A glycine, the one residue with no side chain, marked the turn between a helix and a strand at this site on a MarR-family transcriptional regulator from Aquaspirillaceae. A 94-residue helical minibinder lay against that turn and the strands and loop beyond it. All structures and binding outcomes here were computed, not measured.

Target sequence: MPAALPPNALNDPISLMYFAYRAFTGKPDELLAERGLARVHHRILHFVGKNPGLSVNALLRILDVSKQAVNAPLRHLQEQGLIVATLARHDRRVKELRLTESGQVLLQQLSENQLRMMAAVTHELGEADMAAWWRVTTQFARFAVGNN

Starting binder: GLEEIFEEAFELTKEYEKVYEEAYKLIFKNPNHPLAKKLKEKMRALIKAADALVDLVEDGEIDEGLFEEIKEEVKKHLEEVKEVYEELKEAVSQ

Modelled complex:
């Protein structure tokens, strides 16, 4: 049995965000570990899956990381048959990425648990509360992408 | 010229992409087969050669001699992968 949370563990916004994140990533982390993969691989799979043909440079901007931070994880995904890199048709000097069928299956498996958690929370709290959550969460996300 | 190099590289990476997908489909269906292990090792060599090709083209200042060398390495590894792929395909379709 996991260790019990201390009293009031969910009574401040910093702890609340941490525990929500831990819950959201728990099952995907287990699946990733079974394949020798980590959260960085999950992030690559997710954003490439949402944006087929995403350039490597665009991926770096989305993840806010250096090319060096992505090179080894990207090669690892290629060597597991999950992502393929090719040249873009419109700019043949651009390296672009696409999930394979196996990569799409894995991404679906990683997302399934998270989507079920979202559905369970929506069932308990209702659509209005989830809409408010979307608005609030969007404002937090803008600090990461929109305040340059 | 340079445009011909870009076209050749592009076409070769499209062939590579097709081979990549087919090879891994067969590997995943037969993960413990000795020929699947061999195919995976040939795929690692092909991936390395294909990355070198893409990186050379992405750099933009292309040494034509180096391009021809890398192109031939990719073609060599494509052929090796195709050979093992067909061997595995035959072995598992008994």
């Amino acid at each position: 049995m996991p260790a019990a949370l201390p009293p009031n563990a969910l009574n401040d916004p910093i702890s609340l965000m941490y525990f929500a994140y831990r819950a959201f990533t728990g099952k995907p982390d287990e699946l990733l570990a079974e394949r020798g993969l980590a959260r960085v691989h999950h992030r690559i799979l997710h954003f490439v899956g949402k944006n087929p043909g995403l350039s490597v440079n665009a991926l770096l901007r989305i993840l806010d990381v250096s090319k060096q931070a992505v090179n080894a994880p990207l090669r690892h995904l290629q060597e597991q048959g999950l992502i393929v890199a090719t040249l873009a048709r419109h700019d043949r000097r651009v390296k672009e990425l696409r999930l394979t069928e196996s990569g799409q299956v894995l991404l679906q498996q990683l997302s399934e648990n998270q989507l079920r958690m979202m559905a369970a929370v929506t069932h308990e709290l209702g659509e209005a509360d989830m809409a408010a959550w979307w608005r609030v969460t969007t404002q937090f996300a803008r600090f990461a992408v929109g305040n340059n | 010229g340079l445009e011909e190099i870009f076209e050749e590289a592009f076409e070769l990476t499209k062939e590579y992409e097709k081979v990549y997908e087919e090879a891994y489909k067969l590997i995943f269906k037969n993960p413990n087969h000795p020929l699947a292990k061999k195919l995976k090792e040939k795929m690692r060599a092909l991936i390395k050669a294909a990355d070198a090709l893409v990186d050379l083209v992405e750099d933009g200042e292309i040494d034509e001699g180096l391009f021809e060398e890398i192109k031939e390495e990719v073609k060599k590894h494509l052929e090796e992968v195709k050979e093992v792929y067909e061997e595995l395909k035959e072995a598992v379709s008994q």

Each round made substitutions in the incumbent, the best binder so far, and was judged against it.

## Round 1: F28N

F28N increased predicted affinity and was carried forward. On binder helix 1, F28 had rested against target G81, the turn's glycine, and S102. N28 hydrogen-bonded to S102 instead, suggesting that a small polar group suited this edge of the site.

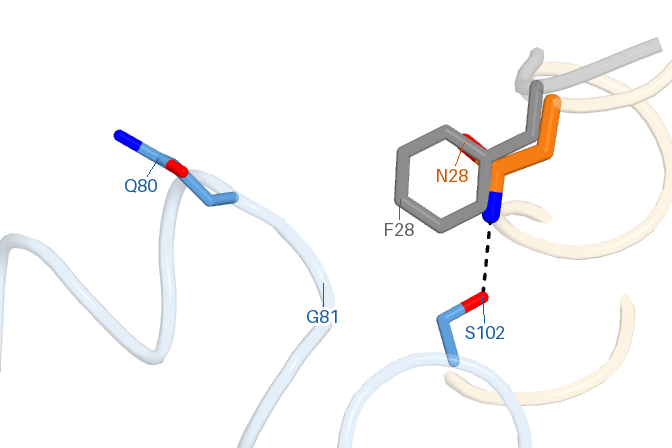
F28N near target G81 and S102, with the old side chain gray, the new one orange and target residues blue. In every panel, a dashed line is a polar contact in that particular model; the text goes by what most predictions agree on, which may be fewer bonds.

## Round 2: Y20I

Y20I ranked far lower. The helix 1 tyrosine had hydrogen-bonded to the backbone of target Q78 and I83 while nestling against both, along with G81, V84 and T100. Isoleucine lacks its reach and hydroxyl, and the variant could not be placed reliably on the target.

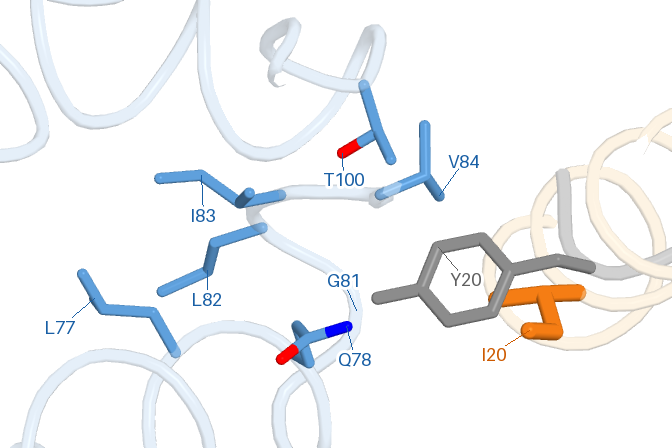
Y20I among target Q78, G81, I83, V84 and T100.

## Round 3: E21M/Y24S/R44Q

The calculation strongly disfavored E21M/Y24S/R44Q. Binder Y24 had covered target Q80 and G81 and hydrogen-bonded to the E79 backbone. Binder R44, on helix 2, had paired with that glutamate's charge, while E21 had no lasting partner. No dependable binding mode emerged, leaving the cause unresolved.

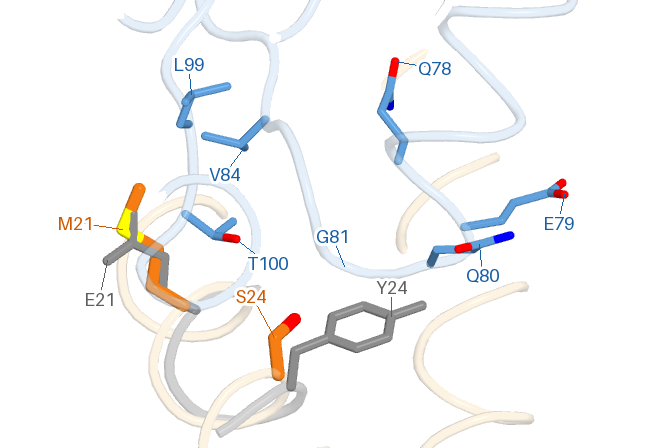
Y24S and E21M near target E79, Q80, G81 and V84.

## Round 4: F6L/Y24F

F6L/Y24F was predicted to stabilize the complex and became the incumbent. Binder F24 lay across target E79, Q80 and G81 without tyrosine's hydrogen bond, so the ring probably mattered more than the hydroxyl. L6 only grazed target R92 and R93, whereas F6 had leaned on R93. Binder V57 and D59 gained backbone hydrogen bonds to that arginine. Neither substitution was tested alone.

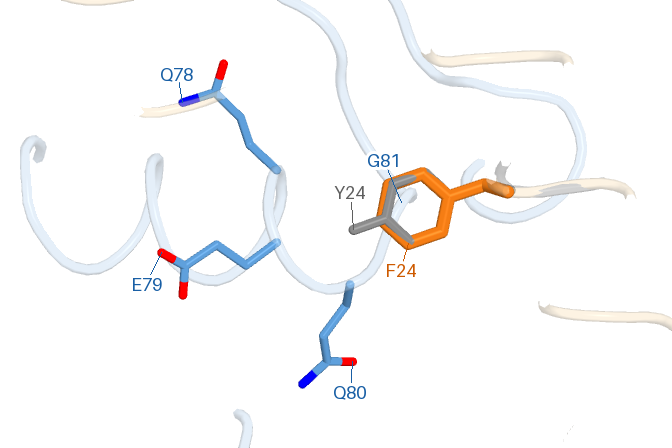
Y24F beside target E79, Q80 and G81.

## Round 5: L6A/E17R/D55Y

Predicted affinity fell sharply with L6A/E17R/D55Y. Binder R17 still touched target V84 and T86, but put a positive charge beside R98, formerly E17's salt-bridge partner. Binder E21 also lost its bridge to R98. Repulsion was a plausible cause, since positions 6 and 55 had only marginal contacts to lose.

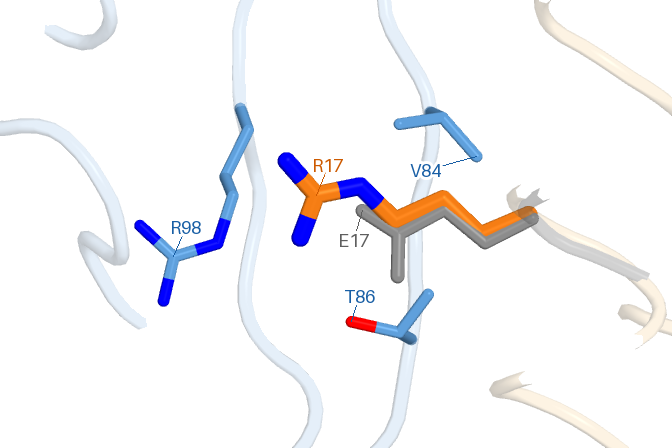
E17R with target V84, T86 and R98.

## Round 6: N32D/V54M/K75E

N32D/V54M/K75E ranked higher, and all three were kept. On binder helix 2, V54 had touched target L87 and K95; the longer, flexible methionine also reached A85 and T86. That wider coverage of the strand may explain the gain, though binder positions 32 (a loop) and 75 (helix 3) became more negative at the same time, without steady target contact.

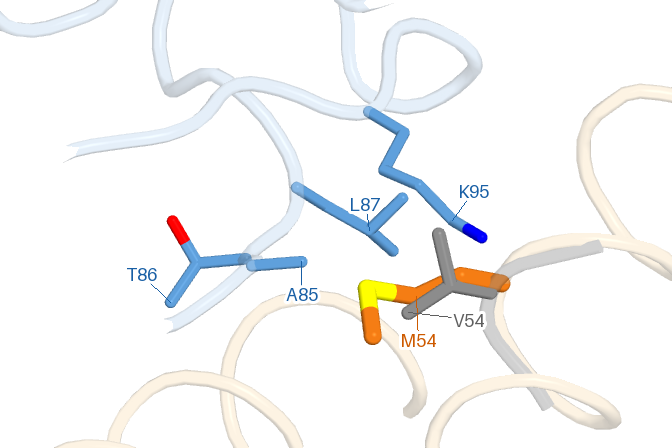
V54M against target A85, T86, L87 and K95.

## Round 7: F24Y/M54V

The double reversion F24Y/M54V decreased predicted affinity. Binder Y24 regained its hydrogen bond to the target E79 backbone, while V54 fell short of A85 and T86. This supported the F24 and M54 pair without separating their contributions.

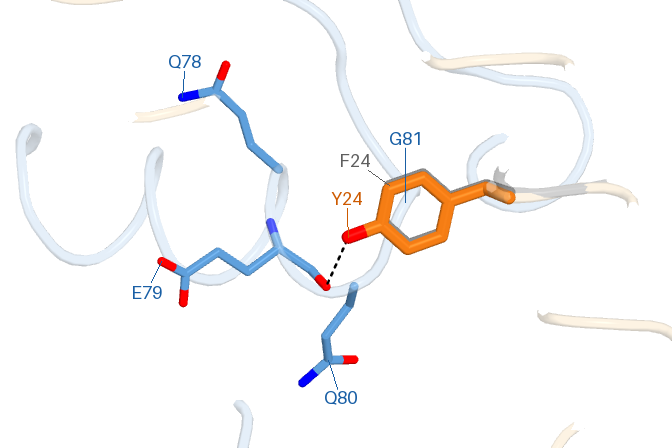
F24Y beside target E79, Q80 and G81.

## Round 8: T13Y/K40R

T13Y/K40R was predicted to destabilize the complex greatly. Binder T13, on helix 1, had hydrogen-bonded to the backbone of target L87. Tyrosine spread over A85, T86 and L87 but lost that bond, and binder D51 lost its bond to target Q78. The bulky ring may have shifted the fit. Binder position 40 skimmed target E79 before and after.

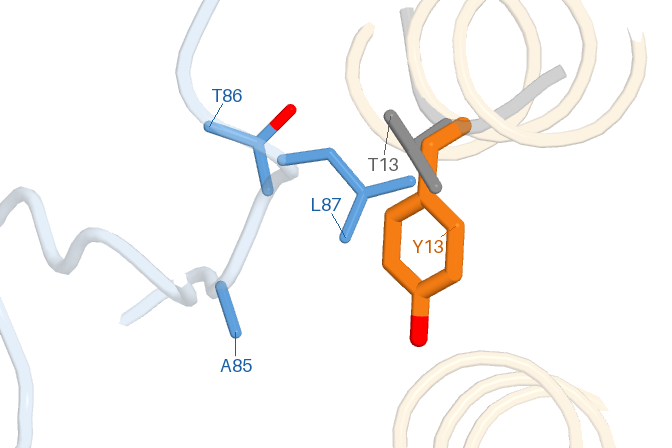
T13Y along target A85, T86 and L87.

## Round 9: T13Y/E17Q/D51E

T13Y/E17Q/D51E also ranked far lower. Binder Y13 bonded to the target backbone at A85 in place of L87, and neutral Q17 gave up the salt bridge to target R98. On helix 2, D51 had engaged target R75, K95 and Q78, but the longer glutamate held only R75. Any of these changes could have contributed.

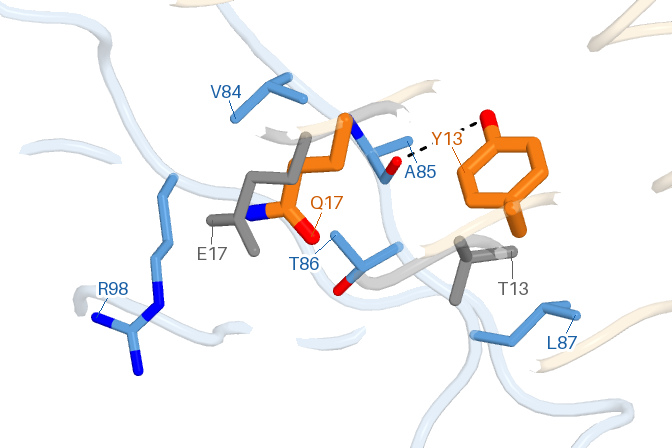
E17Q and T13Y near target V84, T86, L87 and R98.

## Round 10: D55E

D55E left predicted affinity essentially unchanged and was not adopted. The binder's helix 2 aspartate had formed a salt bridge with target K95, whereas glutamate found no regular partner. That bridge appeared dispensable.

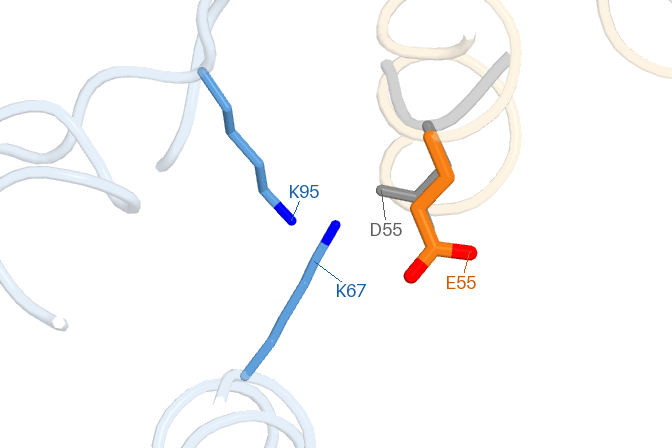
D55E near target K67 and K95.

## Round 11: Y20F/F24I/D55H

Y20F/F24I/D55H was heavily disfavored by the calculation. Binder F20 kept tyrosine's packing but, lacking the hydroxyl, could not bond to the backbone of target Q78 and I83. I24 retained only G81 of the target turn, and H55 lost the K95 bridge. Round 10 made positions 20 and 24 the likelier causes.

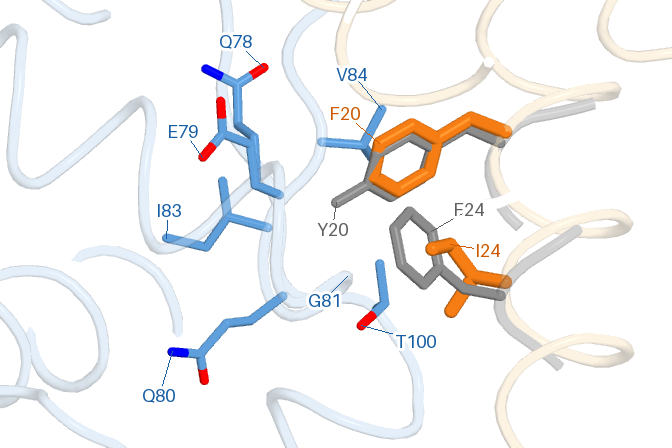
Y20F and F24I around target Q78, G81, I83 and V84.

## Round 12: Y20A/F24D

With Y20A/F24D, predicted affinity dropped steeply. Binder A20 no longer held on to the target, and D24 touched only G81. Removing both rings stripped away much of the packing around the turn.

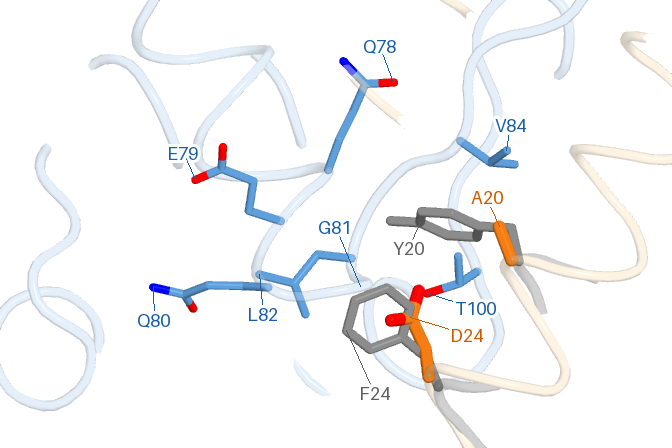
Y20A and F24D facing target Q78, E79, Q80, G81 and V84.

## Round 13: L2I/M54K

L2I/M54K ranked lower. Binder position 2 brushed target R93 either way. K54 reached the same target residues as methionine but brought a positive charge next to K95, which lost its salt bridge to binder D51 and paired with E58. Length alone was apparently insufficient at position 54.

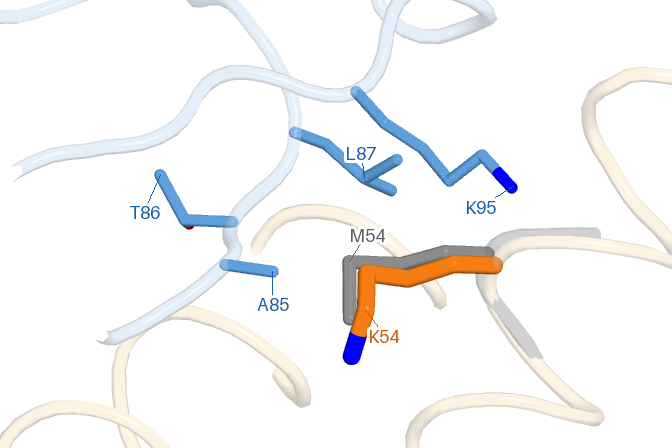
M54K against target A85, T86, L87 and K95.

## Round 14: F10D

F10D ranked about level with the incumbent, which stayed. The helix 1 phenylalanine had covered target L87, A88, R89 and R92; aspartate touched only R92, and binder E7 lost its bridge to that arginine. New contacts from binder L6, E58 and G60 to target R93 and K95 may have compensated.

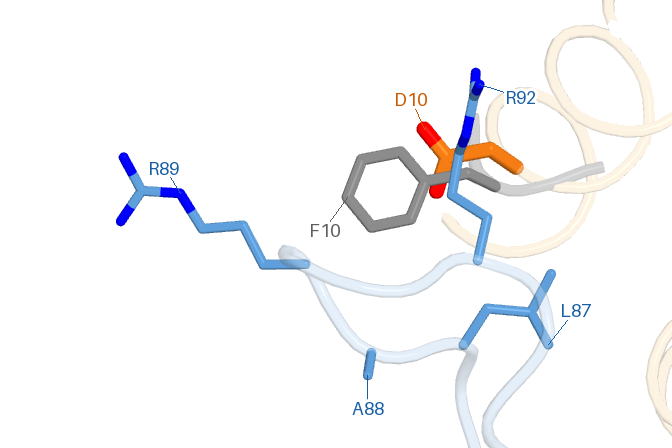
F10D near target L87, A88, R89 and R92.

## Round 15: F24Y/D51N/M54V

A large decrease in predicted affinity followed F24Y/D51N/M54V. Binder Y24 again bonded to the target E79 backbone, and V54 again lost A85 and T86. N51 kept the hydrogen bond to target Q78 but lost the salt bridges to R75 and K95. Only D51N distinguished this from the milder decline of round 7, pointing to a need for aspartate's charge.

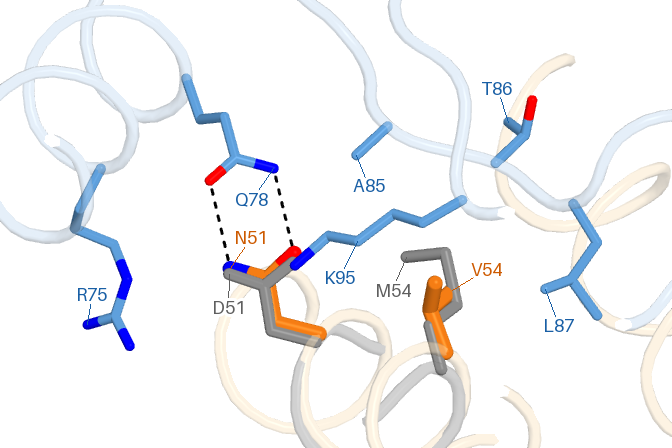
M54V and D51N near target R75, Q78, L87 and K95.

## Round 16: R44D/E58Q

The calculation was largely indifferent to R44D/E58Q, and the incumbent remained. Binder D44 still touched target E79 despite their like charges, and Q58 surrendered a salt bridge to target K67. Either these helix 2 charges mattered little, or new contacts, such as binder K40's bond to the target E79 backbone, offset the losses.

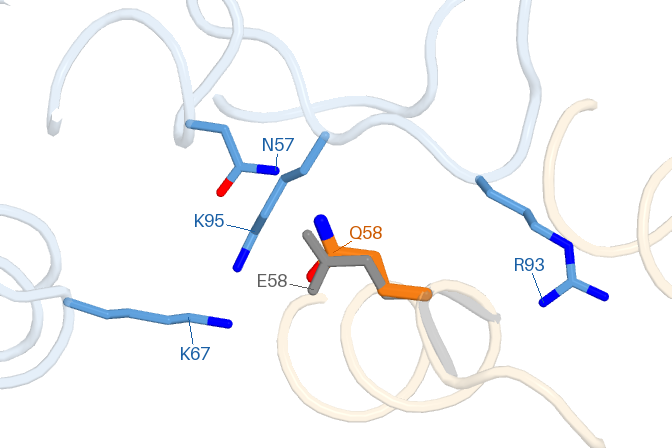
E58Q near target K67, R93 and K95.

## Round 17: Y20L

Y20L was predicted to destabilize the complex severely. Leucine maintained neither the binder tyrosine's packing nor its bonds to the backbone of target Q78 and I83. As with isoleucine, hydrophobicity alone did not seem enough.

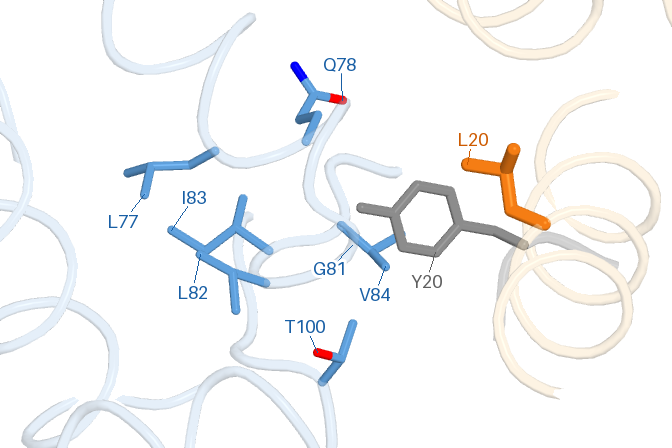
Y20L among target Q78, G81, I83, V84 and T100.

## Round 18: L2F/F24W/I62V

L2F/F24W/I62V made no clear difference to predicted affinity and was not kept. Binder W24 covered target E79, Q80 and G81 as phenylalanine had, suggesting room for a larger ring. Target R93 gained packing from binder F2 but lost its light contact with loop position 62 and its bonds to the V57 and D59 backbone.

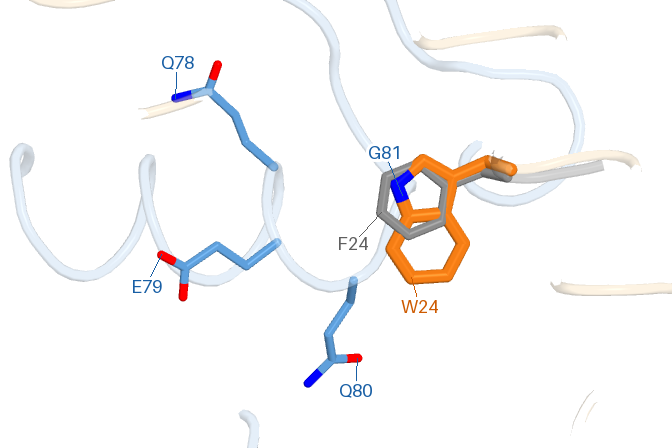
F24W beside target E79, Q80 and G81.

## The final design and the target's preferences

The best design came from round 6 and carried F6L/Y24F/F28N/N32D/V54M/K75E. It ranked far above the starting binder, with a confidently modelled interface.

Final binder: GLEEILEEAFELTKEYEKVYEEAFKLINKNPDHPLAKKLKEKMRALIKAADALMDLVEDGEIDEGLFEEIKEEVEKHLEEVKEVYEELKEAVSQ

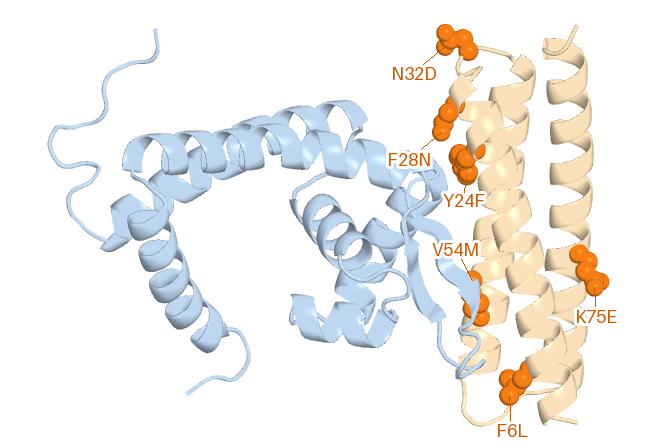
The final complex, with the target pale blue, the binder pale orange and side chains that differ from the start as orange spheres.

The predictions most clearly favored tyrosine at binder position 20, packed by the target's G81 turn and bonded to the backbone of Q78 and I83. Every variant replacing it ranked far lower. Beside it, they favored an aromatic ring at 24, with phenylalanine or tryptophan in the better designs, and asparagine over phenylalanine at 28, facing target S102.

Along the target's strands, the calculation favored aspartate at binder position 51, between target R75 and K95. On evidence from combined substitutions, it also preferred methionine at 54, glutamate at 17 opposite target R98, and threonine at 13 against the target L87 backbone. Binder positions 10, 44, 55 and 58 tolerated the changes in rounds 10, 14 and 16, so a visible contact was not always a needed one.

The predictions argued against losing either ring at 20 and 24, neutralizing D51, adding bulk at 13, or placing positive charge at 17 or 54, beside the target's own basic residues.